# Side-chain replacements in a minibinder against Bacillus 8-oxo-dGTP diphosphatase

A phenylalanine on a strand of Bacillus 8-oxo-dGTP diphosphatase lay between two helices of a 64-residue minibinder and touched both. Structures and outcomes throughout were computed, not measured, with each predicted complex judged at its interface.

Target: MTIPSYKLSVAICVLNKKGEILLVKNKIRGWEFPGGYVDYGETIGEAAVREVKEETGTDIRLTRFLGFEQNIEKQTLISIFEGVHLRGELKKSNETLDVGYFSETLAQQKITRPVYKERIRRCLNPAMIPFSIYYINN

Starting binder: MLSEQEVADELRSRVRASNAYIEEHPEKGVETIDDLLAYIERVIYDNFGPENFFEYLMRFFRES

Co-folded model of the target and the binder:
Amino acid sequence: MTIPSYKLSVAICVLNKKGEILLVKNKIRGWEFPGGYVDYGETIGEAAVREVKEETGTDIRLTRFLGFEQNIEKQTLISIFEGVHLRGELKKSNETLDVGYFSETLAQQKITRPVYKERIRRCLNPAMIPFSIYYINN
Amino acid sequence: MLSEQEVADELRSRVRASNAYIEEHPEKGVETIDDLLAYIERVIYDNFGPENFFEYLMRFFRES
Repeated sequence: MTIPSYKLSVAICVLNKKGEILLVKNKIRGWEFPGGYVDYGETIGEAAVREVKEETGTDIRLTRFLGFEQNIEKQTLISIFEGVHLRGELKKSNETLDVGYFSETLAQQKITRPVYKERIRRCLNPAMIPFSIYYINN
Repeated sequence: MLSEQEVADELRSRVRASNAYIEEHPEKGVETIDDLLAYIERVIYDNFGPENFFEYLMRFFRES
């Protein structure tokens, strides 16, 4: 009998000094938090910082662990963090269509997937931290 | 061995303590978070075993 394997990924709620939220526009999923898979040879926290840098050009500091999400269809465990902008000018990557900082209101308008809208709500609500949620798909 | 509720309380308390520590030591964010995640894994594994890891992980932080 085989123990099931899960992919491990990160997603980061990055805030700037104005409290605006960093989003990247994925070609398929639309606007979302920066994030991605954890590679061999790095820690989960290291992956979070690397993914933000790769996707947005920004250096961040991680400030909180916020919770876990489980995407059952994709067999992925997602660790969610809060981070703050330290330095760097926004630069999209080859994989993204756009990048920007947005107020919570604008971020909610730009995000199309309900799971991602709820993710923002949870990340910004101290009473919901830490959270663990699951969904079949997104 | 701890009960499910005792584990949930312990893990929530450790998350809050770790986040508070980072607030006081901003340069230690990655290190503290990595230590926290390893602790969560160890506590769940030690009390419930690897077969049920995701089931218990998803239980302990659920908001009612």

That phenylalanine was target F65. Each round made two replacements in the template, the best design up to that point. Target residues are labelled as such; all others belong to the binder.

## Helices 1 and 2 and the C-terminal loop

In round 1, the I33L/R62S variant was predicted to perform on par with the template, which was retained. I33 in helix 2 lay against target L62 and F81, and leucine also reached target R64 and F65. In the C-terminal loop, R62 had only grazed the target, as did serine. The leucine's wider reach brought the pair no evident advantage.

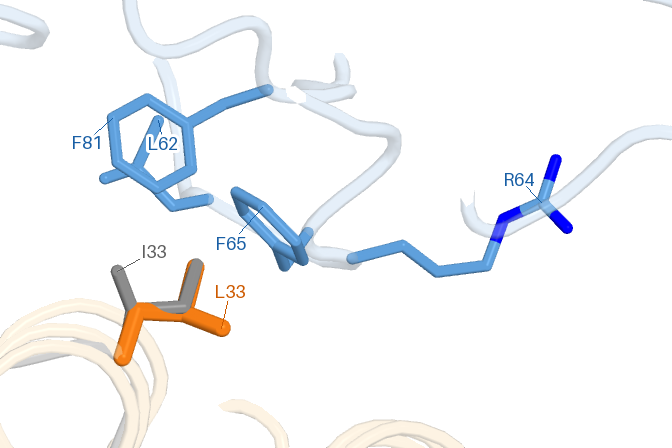
I33L beside target L62, R64, F65 and F81, with the old side chain gray, the new one orange and the target blue. These views use one predicted model apiece and draw its polar contacts as dashes; some don't hold up in repeat predictions, and the text doesn't count them.

In round 2, R12E with E63H was a predicted winner for binding and became the template. E12 in helix 1 settled against target P130, which arginine had only brushed. H63 hydrogen-bonded to the backbone of target S132, where glutamate had made no stable contact, and R62 now engaged target A127, M128 and P130. Closer seating along this stretch may explain the gain, although neither replacement was isolated.

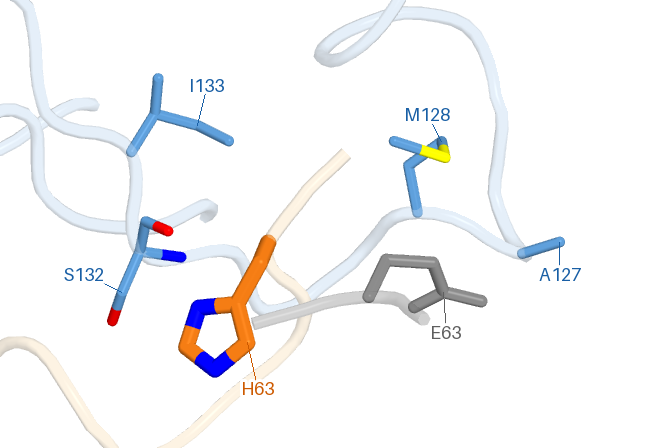
E63H with target A127, M128, S132 and I133.

In round 3, V15I with I22L produced looser predicted binding than the template. Both helix 1 positions kept their partners, target F65 and P130 for residue 15 and target T63 for residue 22, while V30 lost target L62. Small changes in hydrophobic shape may have shifted the helices.

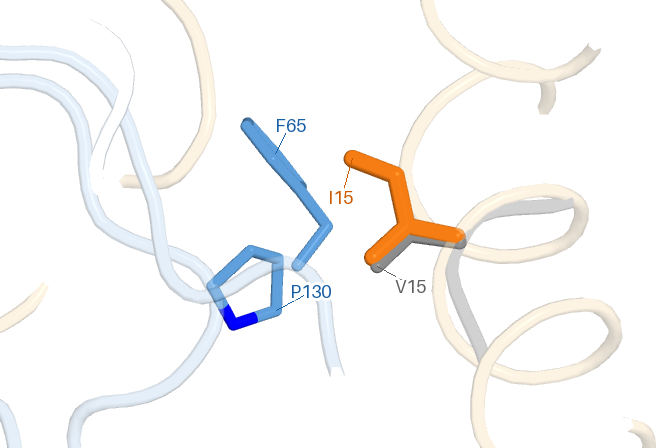
V15I with target F65 and P130.

In round 4, the I40S/F61Q variant was predicted to perform far worse against the target. I40 in helix 2 had touched target F68, but serine made no lasting contact. Glutamine gave up the ring's contacts with target F68, P130 and F131 and lay along target S132 to Y134. Both polar replacements thus withdrew hydrophobic cover from target F68, a likely cause.

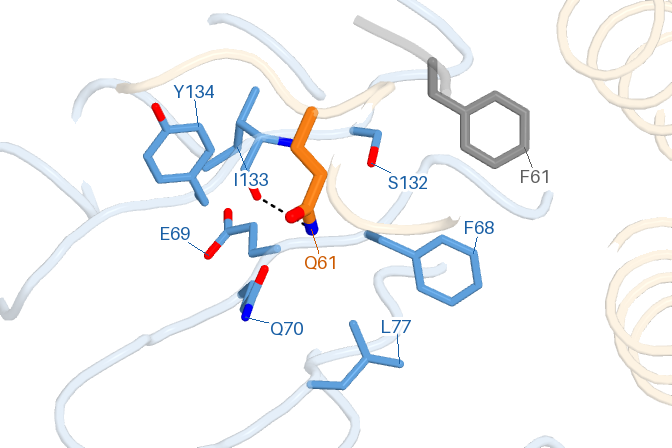
F61Q near target F68, S132, I133 and Y134, with the old binder laid onto the new pose.

In round 5, I33L with L36F was a predicted loser for binding. L33 again reached target R64 and F65, and F36 met target F65 as leucine had, but L37 lost its contact with that ring. The two new side chains may have crowded it out.

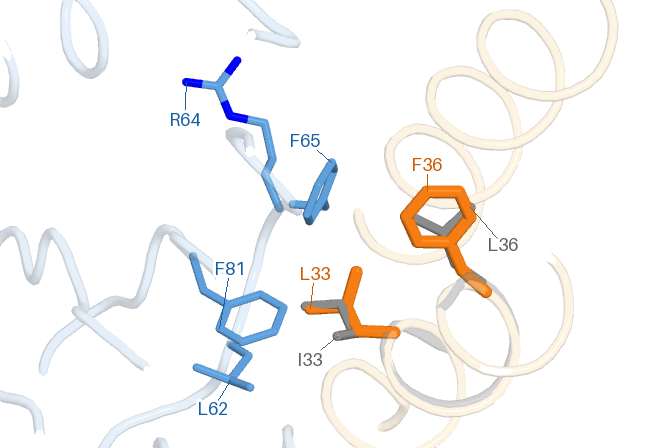
I33L and L36F with target L62, R64, F65 and F81.

## Helix 3 and the ends of helix 2

In round 6, F54I with H63I produced predicted binding equivalent to the template's, and neither was kept. The smaller I54 in helix 3 still touched target Y6 but exchanged target L77 for Q70. I63 traded the hydrogen bond to target S132 for nonpolar contact with target M128 and I133. The changes may have been individually minor or may have cancelled.

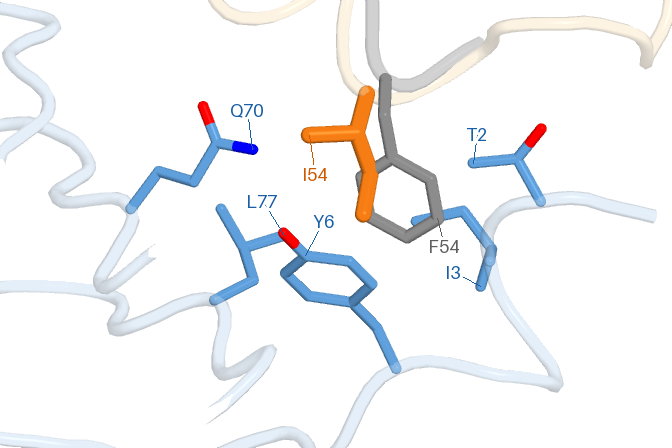
F54I with target Y6, Q70 and L77.

In round 7, the G29P/D34W variant was predicted to perform far worse, and its complex could not be modelled reliably. In the template, G29 skimmed target L62, and D34 hydrogen-bonded to target T43 and the backbone of target G45. Aspartate suits such a site at the start of a target helix, whereas tryptophan is bulky and cannot accept those bonds. Proline may also have distorted helix 2.

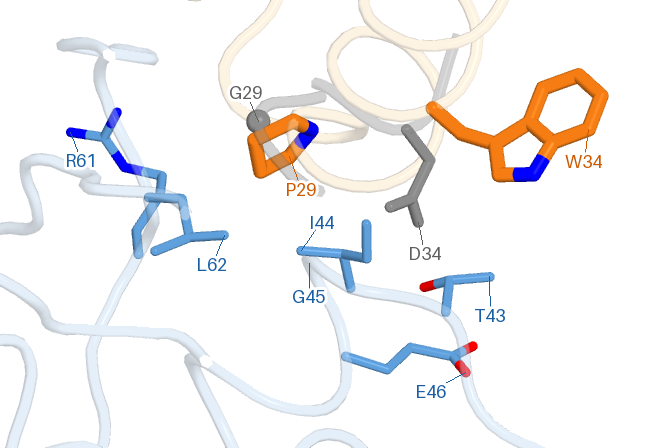
D34W and G29P near target T43, G45 and L62.

In round 8, Y45I with F54I was a predicted winner and became the template. Residue 45 in helix 2 had no persistent target contact as either amino acid. I54 touched target Q70 in place of target Y6 and L77. The contacts did not explain the gain, and since F54I had also appeared in a neutral pair, the credit could not be assigned.

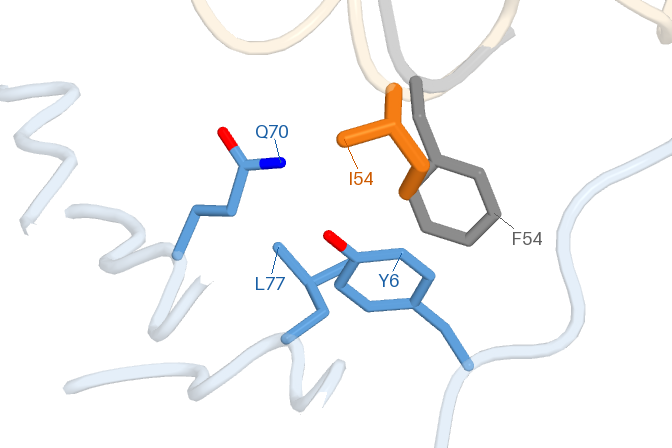
F54I with target Y6, Q70 and L77.

In round 9, D34R with L37N produced far looser predicted binding. Arginine still touched target T43 but lost the hydrogen bonds to it and to target G45. L37 had sat among target I44, F65, F68 and F81, whereas asparagine only grazed target I44. The pair removed both a polar anchor and a central hydrophobic contact, either of which could have been costly.

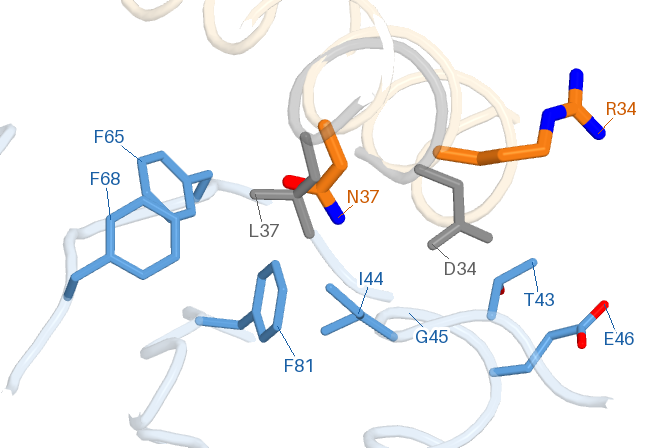
D34R and L37N with target T43, I44, G45, F65, F68 and F81.

## Helix 1, its adjoining loop and the aromatic patch

In round 10, the P26L/G29R variant was predicted to perform far worse and had no dependable placement on the target. P26 had rested against target R61 and hydrogen-bonded to it through the backbone. Proline restricts a loop and glycine allows tight turns, so replacing both may have altered the path into helix 2.

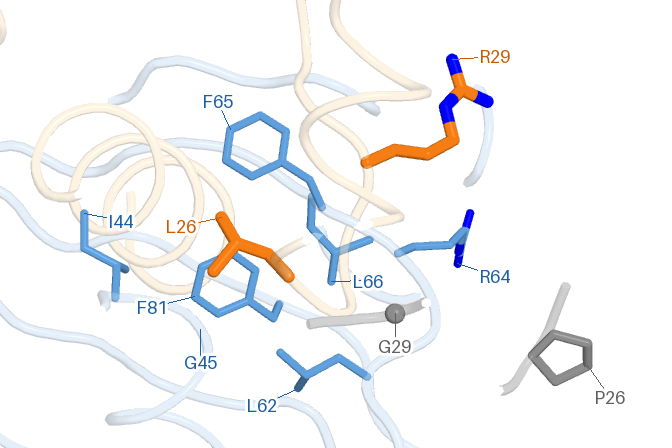
P26L and G29R near target L62, R64 and F65, with the variant laid onto the earlier design's pose.

In round 11, I22Y with I33W was a heavy loser in predicted binding. Y22 added target R61 to its contact with target T63. W33 spread over target L62 to F65, kept target F81 and hydrogen-bonded to the backbone of target L62. However, P26 no longer rested against target R61, suggesting that the larger rings gained contacts by displacing their neighbours.

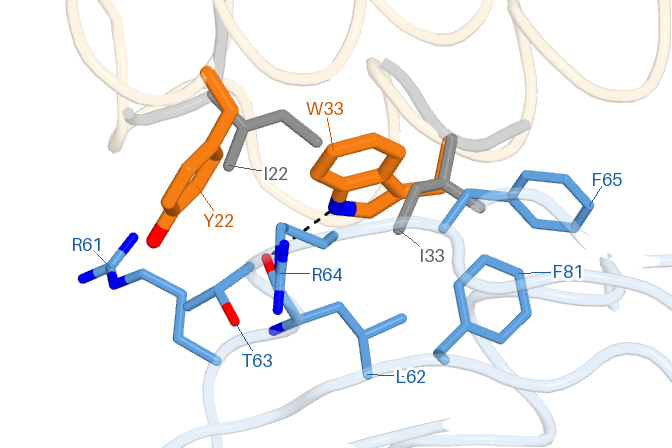
I33W and I22Y with target R61 to F65 and F81.

In round 12, R16W with M58N produced far looser predicted binding. R16 in helix 1 had hydrogen-bonded to the backbone of target I129, which tryptophan merely brushed. M58 in helix 3 had spanned target F68, Q70, S132 and I133, while asparagine offered only a hydrogen bond to target S132. I40 also lost target F68, so that ring was probably left poorly covered.

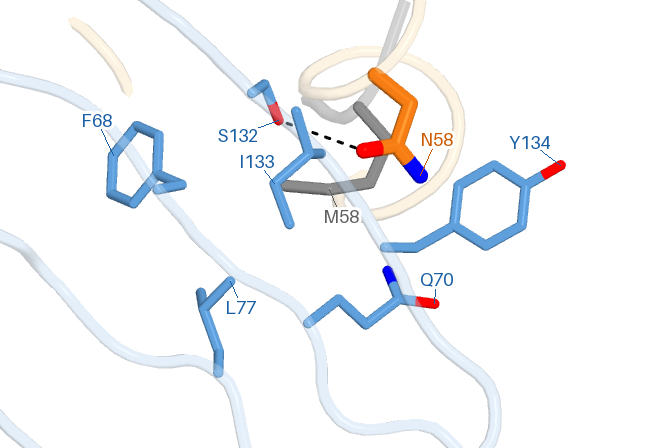
M58N with target F68, Q70, S132 and I133.

In round 13, the I22P/R62N variant was predicted to perform far worse. P22 still touched target T63, but proline lacks the amide hydrogen that a helix needs, and the nearby backbone bond from P26 to target R61 disappeared. N62 kept none of arginine's contacts with target A127, M128, P130 and S132. Either disruption could have contributed.

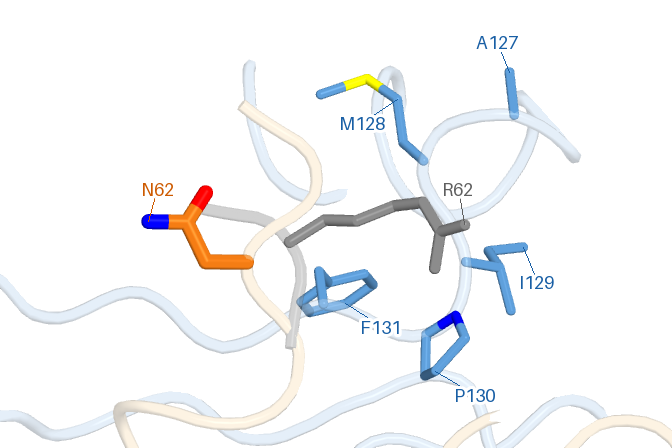
R62N with target A127, M128 and P130.

In round 14, R16N with L57R was a clear predicted loser, by a large margin. The shorter N16 lost the bond to target I129. R57 in helix 3 preserved leucine's contacts with target F68 and L77 and its backbone bond to target S132. It nevertheless placed a charge against nonpolar side chains, plausibly at a cost in desolvation.

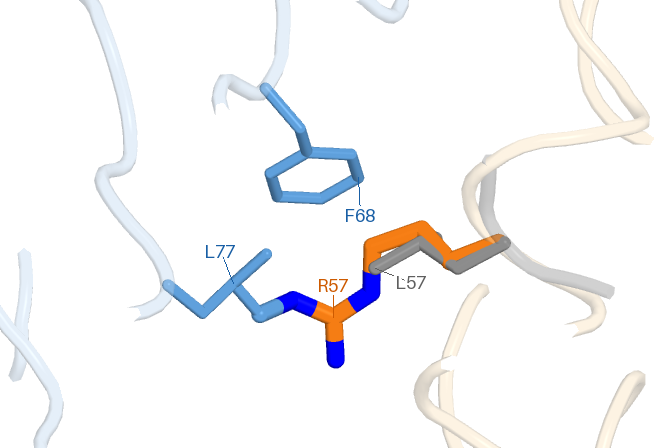
L57R with target F68 and L77.

In round 15, I33L with L37E produced looser predicted binding. L33 made the same contacts as in earlier rounds. E37 kept target I44 and F68 and hydrogen-bonded to target S79, but lost target F65 and F81. The new bond apparently did not compensate for a carboxylate in an aromatic pocket.

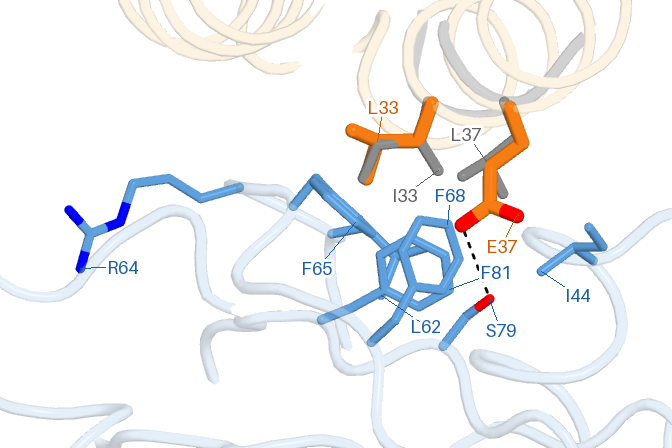
L37E and I33L with target I44, F65, F68, S79 and F81.

In round 16, the L57H/F61M variant was predicted to perform far worse. H57 retained target F68 and L77, and M61 retained all of phenylalanine's partners while adding a backbone bond to target S132. The contacts explained little, although a polar imidazole and a flexible methionine may have fitted around target F68 less well.

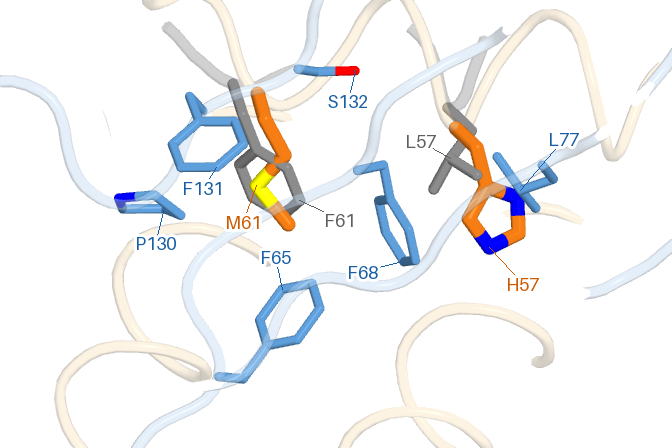
F61M and L57H with target F68, L77, P130, F131 and S132.

## Polar positions in helix 1 and the loops

In round 17, N19L with E51Y was a heavy predicted loser and gave no trustworthy model of the complex. N19 in helix 1 had lain against target R64 and hydrogen-bonded to the backbone of target F65, which a leucine side chain cannot do. E51 had no regular target contact, making the lost bond the likelier, though unproven, cause.

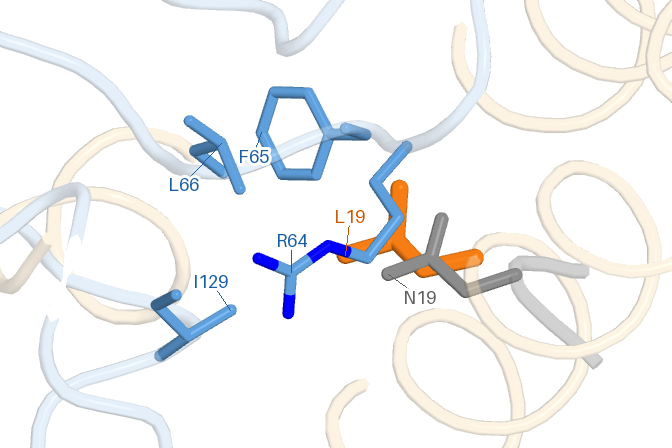
N19L near target R64 and F65, with the variant laid onto the earlier design's pose.

In round 18, E10L with H63N produced equivalent predicted binding, and the template stood. Residue 10 in helix 1 stayed clear of the target in both forms. N63 lost histidine's bond to target S132 and only skimmed target S132 and I133, suggesting that this bond was dispensable.

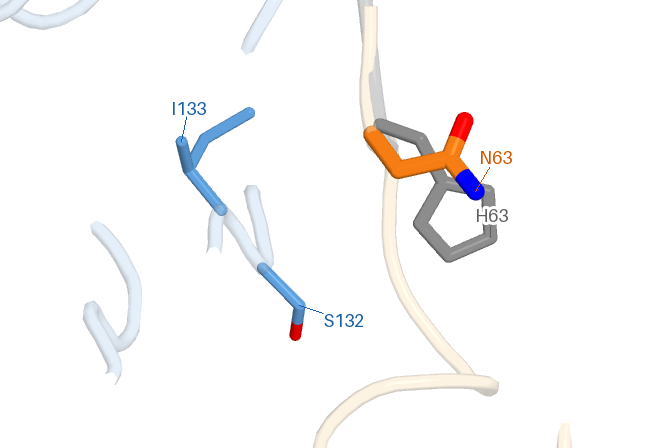
H63N with target S132 and I133.

In round 19, the R62S/H63Q variant was predicted to perform on par with the template and was not adopted. Q63 made only glancing contacts. S62 lost target A127 and M128 but touched target F131 and, unlike N62 earlier, kept the backbone bonds to target P130 and S132. Main-chain pairing therefore seemed to matter more here than the arginine side chain.

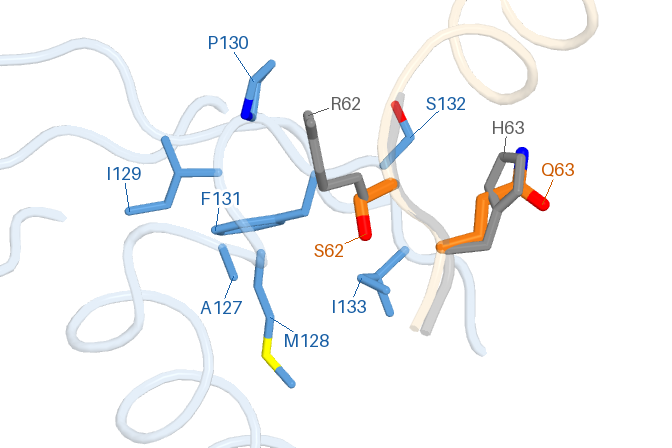
R62S and H63Q along target A127 to I133.

## The interface as a whole

The best design was the round 8 variant, carrying R12E, Y45I, F54I and E63H. It was predicted to bind far better than the starting binder, with a confidently modelled interface.

Final binder: MLSEQEVADELESRVRASNAYIEEHPEKGVETIDDLLAYIERVIIDNFGPENFIEYLMRFFRHS

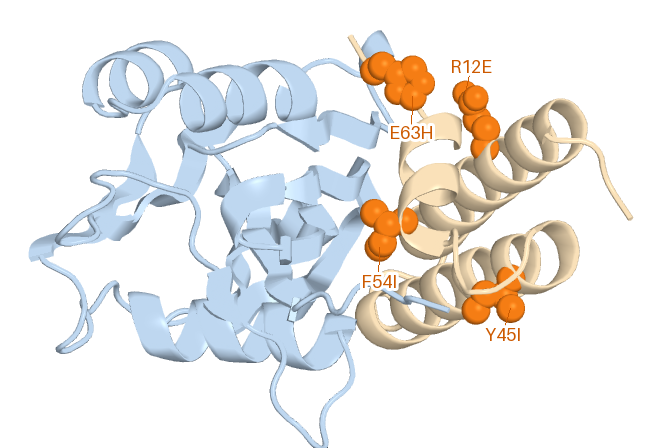
The final complex, with the target pale blue, the binder pale orange and side chains that differ from the start shown as orange spheres.

Because replacements came in pairs, preferences at single positions remained inferences. The predictions favored hydrophobic cover for target F65, F68 and F81: leucine at binder positions 36, 37 and 57, isoleucine at 40, methionine at 58 and phenylalanine at 61, flanked by the compact V15, I22 and I33. Around this core they favored side chains able to hydrogen-bond to the target backbone, namely R16 to target I129, N19 to target F65 and D34 to target G45. They also favored keeping P26, G29 and the main-chain pairing of residue 62 with target P130 and S132. Positions 10, 54 and 63 tolerated other side chains, and position 62 accepted serine.

The predictions disfavored polar or charged groups on the aromatic patch, larger rings at positions 22, 33 and 36, new prolines in the helices, and removal of the polar anchors.